# An antibody Fv against an actinomycete peroxynitrite isomerase

The starting design is an antibody Fv resting on the strands and adjoining loops of a peroxynitrite isomerase from Actinomycetes. Structures and binding effects here are all computed, and none is a laboratory measurement.

Target: MGADATGDTAARGDRAAHGDTASGGATGGTAGNIATVDLHPSLLPLAFLVGTWRGEGVGGYEGMESFHYGQEITFAADGRPALGYVSHTWWADEPRDGREPGSPMATETGFWRVQPPATEPGPDGKVNGSPVVEVMLAHPFGIAEIYVGTVTGTRIDLDSNVLIRTATAREVTRSVRLYGLIEGGDLAYAIDMEAGGKPLQSHLSARLHRSPS

Starting design: VH: EVQLQESGPSLVKPSQTLSLTCSVTGDSVTRHWWSWIRKFPGNKLEYMGYISSYGETDYHPSLKSRISITRDTSKNQYYLQLNSVTTEDTATYYCARFTSDYWGQGTSVTVSS VL: DIVLTQSPATLSVTPGDSVSLSCRASQSGFIDSHWYQQKSHESPRLLIKYATERLSGIPSRFSGSGSGTDFTLSINSVETEDFGMYFCQQLLFLRLTFGGGTKLEIK

Predicted starting complex, target first:
């Protein structure tokens, strides 16, 4: 399932830890004629995400060389009041330090949902603004995160509200994400990460084309 | 060590196409992403676009209707074409690795009758 | 669209002075602020990446700081080889934006 809404002008946001898997290319495609059988009404603000997205990104962090990755993201609607979310990445660089092009880099999975909108004016007589987005993610490298943020048009800003690690996981302490549709209908994102005693800084940035199902 | 070198004409007439070549040595043009950047006479830098390791491109929106970035993997080169140039395209043109850690020496291009 | 505003446009100093160059982003949330030096007749050279990480071979008198929308390149005790142009740069959605530059010149 996919959304074809045109996006707002993107603005910088924050980032999170995200692993890589190489060798993905976005293929151009029209928004499909996919009937949205079971999009829960609460998910209408996120409807533009539904479907499969493929593309490329760059990553880095203080003290490491930059790297390139391919990515596939799927947002699935099944009638429940949350989108299923899966992201796979793979290395796109030539081999170095045990990295092979096309080999798996990372996976993250979870759910995206929207808080119920206010149905009554507040004490000031106004109904409030942008819908609140909640994202719950799990990572095989031992991190689980809850993001809270907002959606405005086709721009989504997320900040880690809770981040929990296993005893052996990388020391990630904060993650911030910006998602948005850009000209041409591509999904773009930027992820900032606070890890290893370093301050919040850019980690991942990508552009993804909508893929036919 | 990675080295980049621009080549092409130093003078182009208005309405013509500017064509530049970047020759890459010490690395493969298919191993990284590669960009074109230009510097205007007022010392303003403008990012023009890139070509990815898989041959995908993205261009600055202001140039999208008239720019093309391509590559020839057998020659280890990538190219800039800028159509329908005007005097406002007069600049020093640089090729650079996308992360901007390696730059060519730059080539000065004047657009003039 | 991100606009990077560098100030001052020109900074006239005597060798030995310490200086700060400012870069302000129109939007917050990214720390991909990189700093480049360009001397006359040379290509730009990357000095600082990720706002604070000095590249190998860059003198310790150069340092970067800042977060959010405000970033600073500091030069402690300017030397004669430091005169030239300084640019900040940020990345959003795989597109690069450069600041307008600061010219560091001898007084």
């Amino acid at each position: 399932m996919g959304a074809d809404a045109t996006g707002d002008t993107a603005a910088r946001g924050d980032r999170a830890a995200h692993g890589d898997t190489a060798s993905g290319g976005a293929t151009g495609g029209t928004a499909g004629n996919i009937a949205t059988v079971d999009l829960h009404p609460s998910l209408l603000p996120l409807a533009f995400l539904v479907g499969t997205w493929r593309g490329e990104g760059v990553g880095g962090y203080e003290g490491m060389e930059s790297f390139h990755y391919g990515q596939e993201i799927t947002f699935a609607a099944d009638g429940r009041p949350a989108l299923g979310y899966v992201s796979h990445t793979w290395w796109a660089d030539e081999p170095r330090d045990g990295r092979e092009p096309g080999s798996p880099m990372a996976t993250e999975t979870g759910f995206w949902r929207v808080q119920p909108p206010a149905t009554e004016p507040g004490p000031d007589g106004k109904v409030n603004g942008s819908p609140v987005v909640e994202v719950m993610l799990a990572h095989p490298f031992g991190i689980a995160e809850i993001y809270v943020g907002t959606v405005t048009g086709t721009r989504i800003d997320l900040d880690s509200n809770v981040l929990i690690r296993t005893a052996t996981a990388r020391e990630v302490t904060r993650s911030v994400r910006l998602y948005g549709l850009i000209e041409g209908g591509d999904l773009a994102y930027a992820i900032d990460m606070e890890a290893g005693g370093k301050p919040l800084q850019s980690h991942l940035s990508a552009r993804l084309h909508r893929s036919p199902s | 060590e990675v080295q980049l070198q621009e080549s092409g004409p130093s003078l182009v007439k208005p309405s013509q196409t500017l064509s530049l070549t970047c020759s890459v040595t010490g690395d493969s043009v298919t191993r990284h992403w590669w960009s074109w950047i230009r510097k205007f006479p007022g010392n303003k830098l403008e990012y023009m676009g890139y070509i990815s390791s898989y041959g995908e491109t993205d261009y600055h929106p202001s140039l999208k209707s008239r720019i093309s970035i391509t590559r020839d993997t057998s020659k280890n080169q990538y190219y800039l074409q800028l159509n329908s140039v005007t005097t406002e395209d007069t600049a020093t043109y640089y090729c650079a690795r996308f992360t901007s850690d390696y730059w060519g020496q730059g080539t000065s291009v004047t657009v003039s009758s | 669209d991100i606009v990077l505003t560098q100030s001052p446009a020109t900074l006239s100093v005597t060798p030995g002075d310490s200086v700060s160059l400012s870069c302000r982003a129109s939007q917050s949330g990214f720390i991909d602020s990189h700093w480049y030096q360009q001397k006359s007749h040379e290509s730009p050279r990357l000095l600082i990446k990720y706002a604070t990480e000095r590249l190998s071979g860059i003198p310790s008198r150069f340092s970067g700081s800042g977060s959010g929308t405000d970033f600073t390149l500091s030069i402690n005790s300017v030397e004669t080889e430091d005169f030239g142009m300084y640019f900040c740069q940020q990345l959003l959605f795989l597109r690069l934006t450069f600041g307008g530059g600061t010219k560091l010149e001898i007084k």

Numbering runs sequentially along each chain, and binder residues are marked VH or VL. VH Trp33 lies against target Glu56, Gly57 and His68, while VH Asp58 forms a salt bridge with target Arg207. VL Phe93 covers target Leu178, Ile182, Ala188 and Tyr189.

Each mutant is made from the working design, the best so far, and replaces it only if predicted to bind better.

## Tyrosine in place of VH Arg31, aspartate in place of VH Glu56

VH Arg31 rests against target Glu94, and VH Glu56 sits near the like-charged target Glu56. The mutant is predicted to bind better and becomes the working design.

The tyrosine spreads across target Asp93, Glu94, Pro95 and Pro101, a proline-bearing loop that plausibly suits a flat ring. The shorter aspartate remains near target Glu56 but hydrogen-bonds to target His209. Either change could account for the gain.

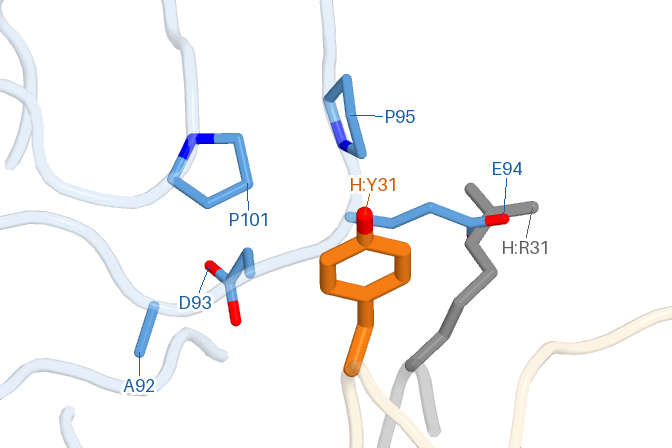
Tyrosine in place of VH Arg31 beside target Asp93, Glu94, Pro95 and Pro101, with the old side chain gray, the new one orange and target residues blue. Throughout, dashed lines are the polar contacts of just the one model drawn; a bond that most other predictions lack is treated as absent in the text.

## Serine in place of VH Tyr31, leucine in place of VL Phe30

VH Tyr31 covers the target's Asp93–Pro95 loop, and VL Phe30 lies on target Val176, Arg177, Leu178, Ala190 and Asp192. Computed binding goes down sharply.

No reliable pose emerges. Serine is probably too small to cover the loop, although the two changes cannot be separated.

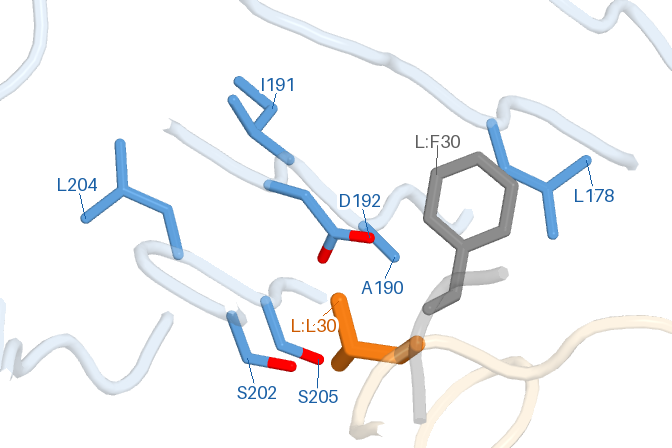
Leucine in place of VL Phe30, with target Leu178, Ala190 and Asp192.

## Tyrosine in place of VH Ser53, arginine in place of VL Asp32

VH Ser53 hydrogen-bonds to target Glu56, and VL Asp32 to target Ser202. This mutant is superior by the score, and both changes are carried forward.

The arginine keeps a bond to target Ser202, forms a salt bridge with Asp192, and hydrogen-bonds to the backbone of Ile191 and Leu204. A long, positive hydrogen-bond donor seems suited to this cluster of oxygens. The tyrosine bonds to target Glu56 through its backbone and leans on Ala92 and Asp93, so it may also contribute.

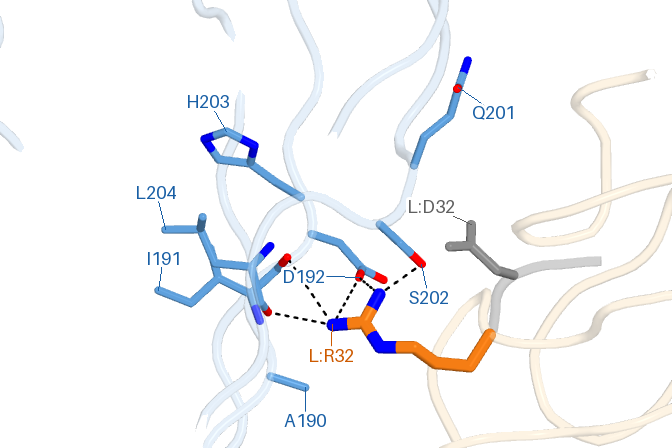
Arginine in place of VL Asp32, with target Ile191, Asp192, Ser202 and Leu204.

## Aspartate in place of VH His32, serine in place of VH Tyr54

VH His32 only grazes target His68 and Glu94. VH Tyr54 contacts target Glu56 and Ala92, with hydrogen bonds to Glu56 and Trp90. The mutant is predicted to bind much worse.

The aspartate bonds to target His68 and the serine to Glu56, but VH Tyr31 and Tyr53 both lose touch with target Asp93. Extra negative charge near this acidic loop may be unfavorable.

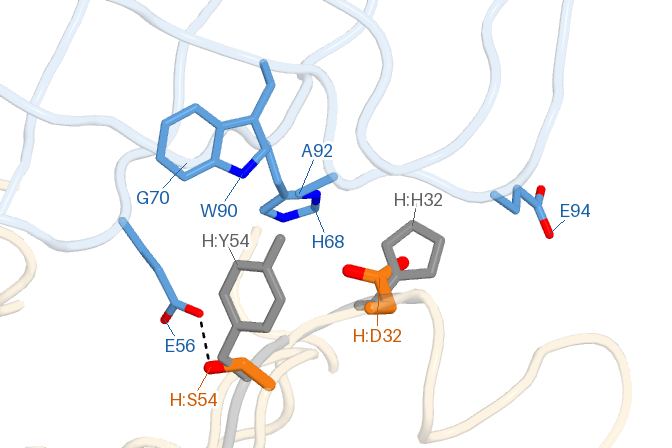
Aspartate and serine in place of VH His32 and Tyr54, with target Glu56, His68, Trp90 and Glu94.

## Glutamate in place of VH Asp27, serine in place of VH Tyr54

VH Asp27 lies near the like-charged target Glu94, and VH Tyr54 touches target Glu56, Trp90 and Ala92. Computed binding is essentially unchanged, so the working design stays.

The glutamate preserves the charge, and the serine bonds to target Glu56 through both backbone and side chain. The ring appears dispensable here, which casts suspicion on VH Asp32 in the preceding mutant.

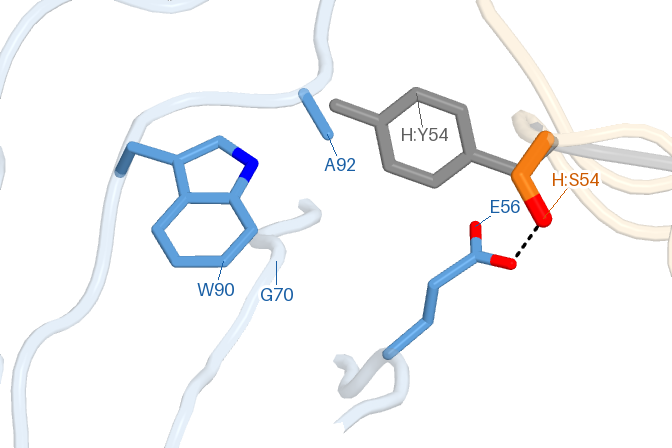
Serine in place of VH Tyr54, with target Glu56, Trp90 and Ala92.

## Aspartate in place of VH His32, leucine in place of VL Ile31

Both original residues make only light contact, VH His32 with target His68 and Glu94, and VL Ile31 with target Asp192, Leu200 and Ser202. The mutant is inferior by the score.

The aspartate again bonds to target His68, the leucine stays peripheral, and VL Arg32 loses its bond to target Ser202. Both mutants carrying VH Asp32 fare worse, consistent with a cost for that charge.

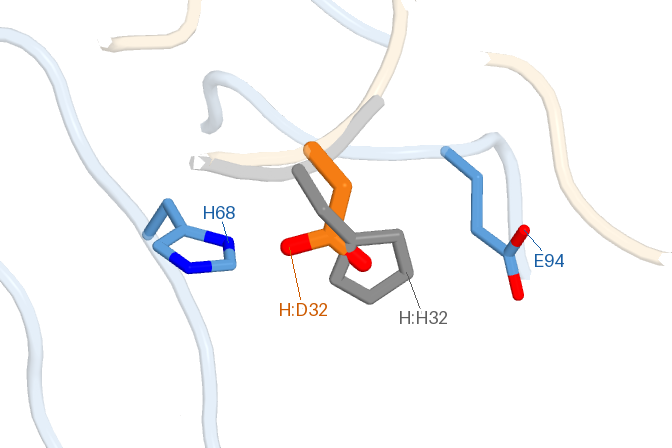
Aspartate in place of VH His32, with target His68 and Glu94.

## Tyrosine in place of VH Asp56, histidine in place of VL Arg32

VH Asp56 bonds to target His209, while VL Arg32 engages target Ile191, Asp192, Ser202 and Leu204. Computed binding goes down steeply.

The tyrosine rests on target His209 and bonds to Asp186, but the histidine merely lies against Ser202. Shorter and mostly uncharged, it probably cannot replace arginine's polar network. Nearby VH contacts also rearrange, so the cost may be shared.

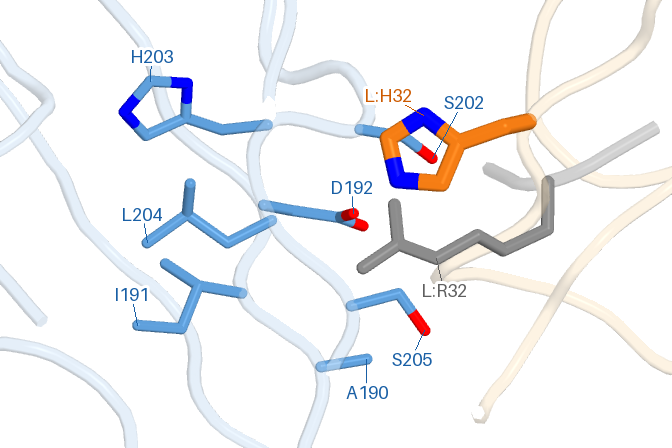
Histidine in place of VL Arg32, with target Ile191, Asp192, Ser202 and Leu204.

## Arginine in place of VH Tyr53, phenylalanine in place of VH Tyr54

Both tyrosines touch target Ala92 and bond through their backbones to Glu56. VH Tyr53 also contacts target Asp93, and VH Tyr54 bonds to Trp90. The pair is predicted to bind far worse.

The arginine reaches target Pro101 and the backbone of Ala92 without forming a salt bridge. The phenylalanine still packs, but both backbone bonds to target Glu56 disappear, suggesting that the VH loop is less well seated.

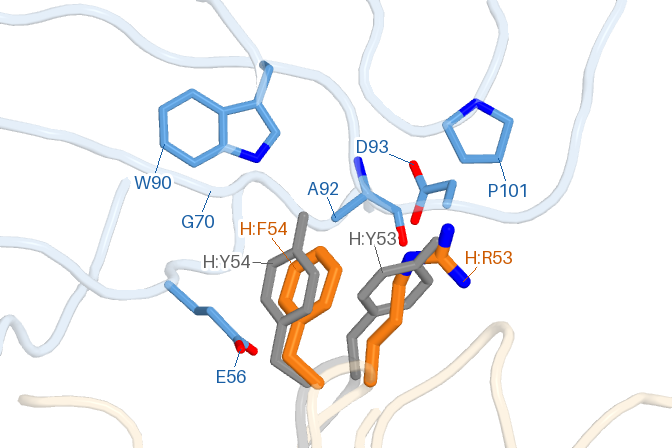
Arginine and phenylalanine in place of VH Tyr53 and Tyr54, with target Glu56, Trp90, Ala92 and Asp93.

## Phenylalanine in place of VH Tyr54, lysine in place of VL Glu53

VH Tyr54 contacts target Glu56 and Ala92 and bonds to Trp90, while VL Glu53 touches target Glu62. The mutant is about level by the score and is not adopted.

The phenylalanine keeps the backbone bond to target Glu56 and fits against Gly70, Trp90 and Ala92. The lysine finds no lasting partner. The hydroxyl thus seems unnecessary, pointing to VH Arg53 as the likelier cause of the previous loss.

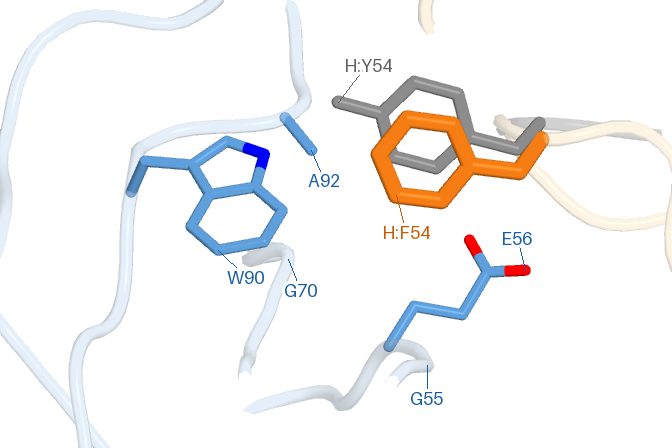
Phenylalanine in place of VH Tyr54, with target Glu56, Gly70, Trp90 and Ala92.

## Isoleucine in place of VH Trp33, serine in place of VH Tyr54

VH Trp33 spans target Glu56, Gly57, Val58 and His68, and VH Tyr54 touches target Glu56, Trp90 and Ala92. Computed binding goes down.

The isoleucine retains contact with target Glu56 and His68 but leaves Gly57 and Val58, and the serine only brushes Glu56. Since this serine is tolerated in another mutant, losing the broad indole surface is the more probable cause.

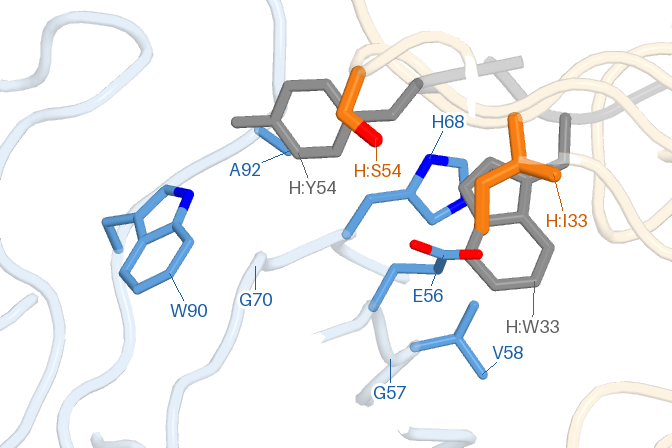
Isoleucine and serine in place of VH Trp33 and Tyr54, with target Glu56, Gly57, Val58 and His68.

## Proline in place of VH Tyr31, arginine in place of VH Ser52

VH Tyr31 lies along target Asp93, Glu94 and Pro95, and VH Ser52 bonds to target Glu56. By the score, the mutant is markedly inferior.

The proline touches only target Glu94. The arginine bonds to the backbone of target Glu56 and Arg207, but VH Trp33 loses Val58. Reduced loop coverage and crowding by the arginine are both plausible explanations.

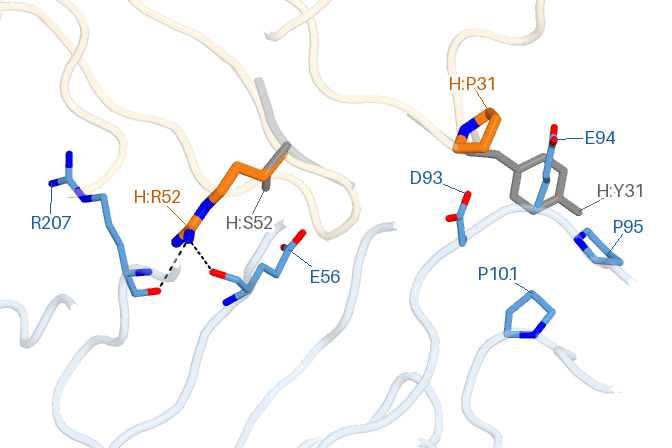
Proline and arginine in place of VH Tyr31 and Ser52, with target Glu56, Glu94, Pro95 and Arg207.

## Arginine in place of VH Tyr31, threonine in place of VL Ser28

VH Tyr31 covers the target's Asp93–Pro95 loop, whereas VL Ser28 just reaches target Arg155. This mutant is predicted to bind much worse.

The restored arginine only skims target Asp93 and Glu94, and the threonine has no stable contact. VL Phe93 and Leu94 lose their contacts with target Arg207. Despite its acidity, the loop apparently prefers a ring to a flexible positive side chain.

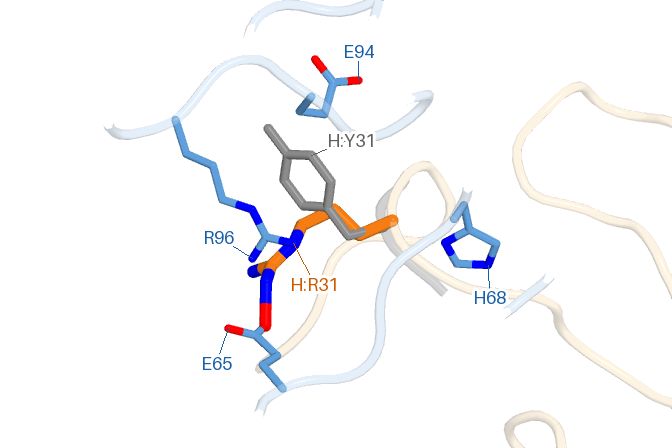
Arginine in place of VH Tyr31, with target His68, Glu94 and Arg96 and the old binder laid onto the new pose.

## Glycine in place of VL Phe30, alanine in place of VL Tyr50

VL Phe30 lies on target Val176–Leu178, Ala190 and Asp192, and VL Tyr50 on target Ser202. Computed binding holds roughly steady, and neither change is kept.

The glycine only grazes target Asp192, and the alanine Gln201. The contacts do not explain why losing both rings costs so little. The result does suggest that VH Ser31 weighs more than VL Leu30 in their earlier pairing.

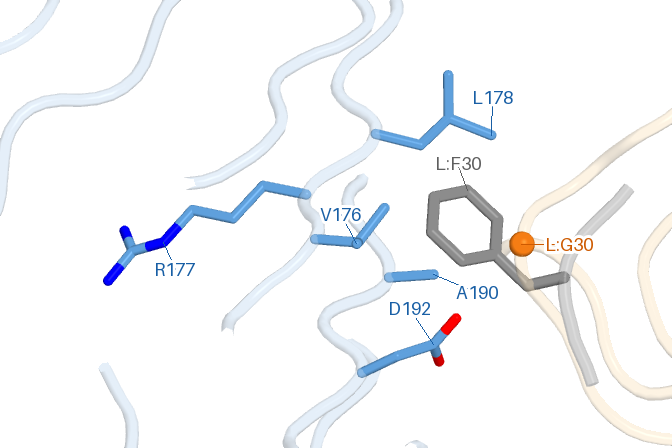
Glycine in place of VL Phe30, with target Val176, Leu178, Ala190 and Asp192.

## Valine in place of VL Ile31, serine in place of VL Arg32

VL Ile31 brushes target Asp192, Leu200 and Ser202, while VL Arg32 bonds to target Ile191, Asp192, Ser202 and Leu204. The mutant is predicted to bind worse.

The valine remains marginal, and the serine scarcely reaches target Ser202. As with histidine, the missing salt bridge and backbone bonds are the likely reason.

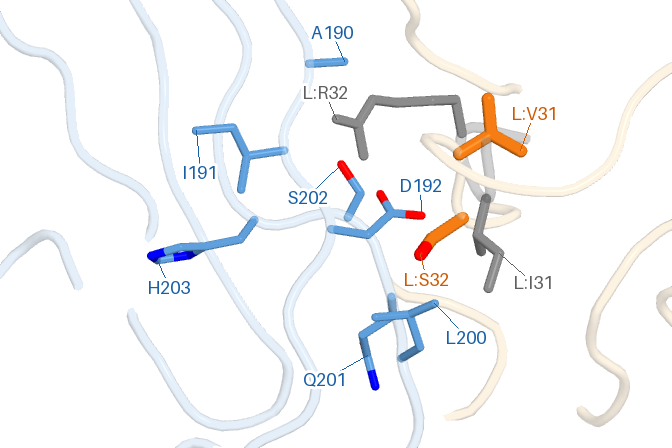
Valine and serine in place of VL Ile31 and Arg32, with target Ile191, Asp192 and Ser202.

## Arginine in place of VH Tyr53, arginine in place of VL Leu92

VH Tyr53 contacts target Glu56, Ala92 and Asp93, and VL Leu92 rests on target Leu178. Computed binding goes down heavily.

The complex has no dependable pose. VH Arg53 again accompanies a large loss, and placing a charge against target Leu178 may add to it.

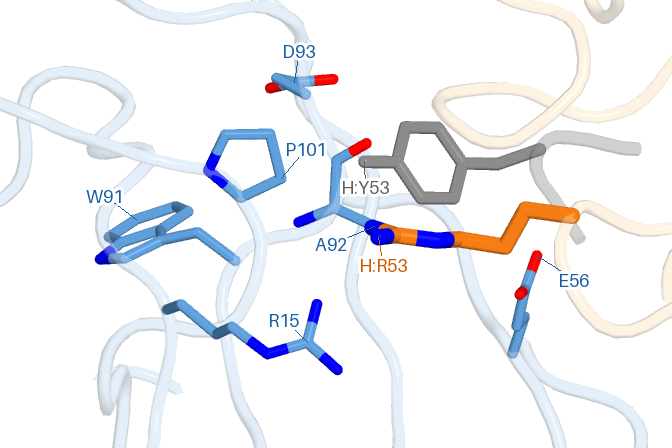
Arginine in place of VH Tyr53, with target Glu56, Ala92 and Asp93.

## Glutamine in place of VH Tyr31, proline in place of VL Ile31

VH Tyr31 packs along target Asp93–Pro95, and VL Ile31 lightly touches target Asp192, Leu200 and Ser202. The mutant is far inferior by the score.

Its placement is too uncertain to assign contacts. Glutamine lacks the ring, and proline could distort the loop carrying VL Arg32.

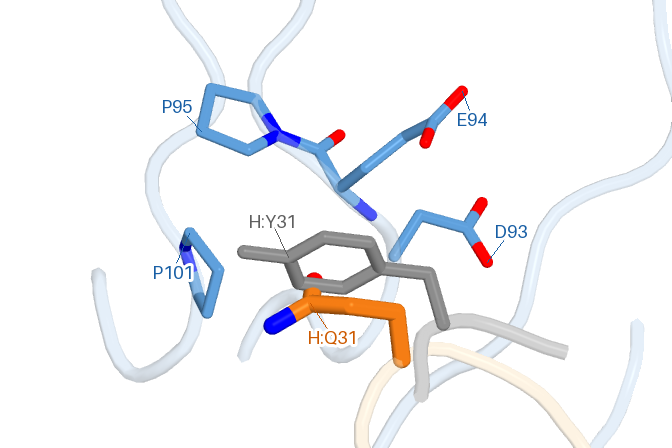
Glutamine in place of VH Tyr31, with target Asp93, Glu94 and Pro95.

## Methionine in place of VH Tyr54, tryptophan in place of VL Leu94

VH Tyr54 touches target Glu56, Trp90 and Ala92, and VL Leu94 fits against target Ser205, Ala206 and Arg207. The mutant is predicted to bind far worse.

No convincing pose is found. Because VH position 54 tolerates both serine and phenylalanine, crowding by the tryptophan is the likelier explanation.

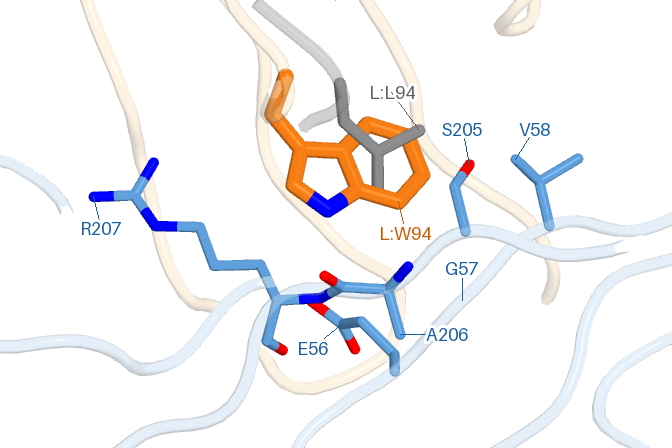
Tryptophan in place of VL Leu94, with target Ser205, Ala206 and Arg207.

## The final design

The best design carries VH Tyr31, Tyr53 and Asp56 together with VL Arg32. It is predicted to bind far better than the start, and its interface is modelled with confidence.

Final design: VH: EVQLQESGPSLVKPSQTLSLTCSVTGDSVTYHWWSWIRKFPGNKLEYMGYISYYGDTDYHPSLKSRISITRDTSKNQYYLQLNSVTTEDTATYYCARFTSDYWGQGTSVTVSS VL: DIVLTQSPATLSVTPGDSVSLSCRASQSGFIRSHWYQQKSHESPRLLIKYATERLSGIPSRFSGSGSGTDFTLSINSVETEDFGMYFCQQLLFLRLTFGGGTKLEIK

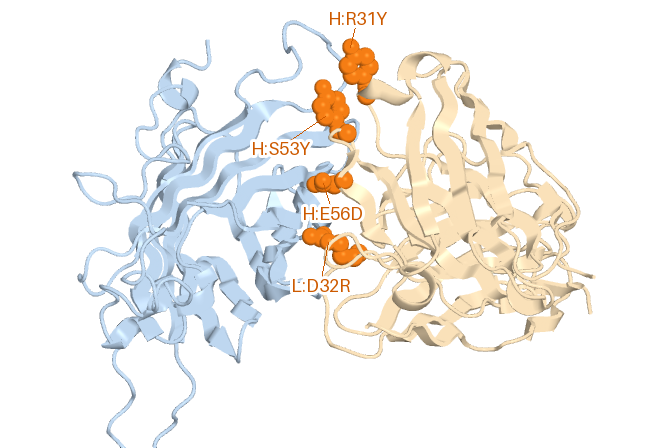
The final complex, with the target pale blue, the binder pale orange and side chains that differ from the start as orange spheres.

## What the target wants from a binder

Changes come in pairs throughout, so individual preferences are inferred. The predictions favor tyrosines at VH 31 and 53 against the target's Ala92–Pro95 loop, tryptophan at VH 33 over target Glu56–Val58, and arginine at VL 32 to reach target Asp192 and the neighboring backbone.

The favored design also has small polar residues at VH 52 and 56, bonding to target Glu56 and His209, and leucines at VL 92 and 94 against the target's strands. VH Asp58 and VL Phe93 hold target Arg207 and the patch around Leu178, though neither is tested. The rings at VH 54, VL 30 and VL 50 appear more negotiable.

The predictions argue against removing the ring at VH 31, placing arginine at VH 53 or aspartate at VH 32, shortening VL Arg32, and probably enlarging VL Leu94. Positive charge seems to help where it meets a cluster of acceptors, as around target Asp192, while the acidic target loop is better served by aromatic surface.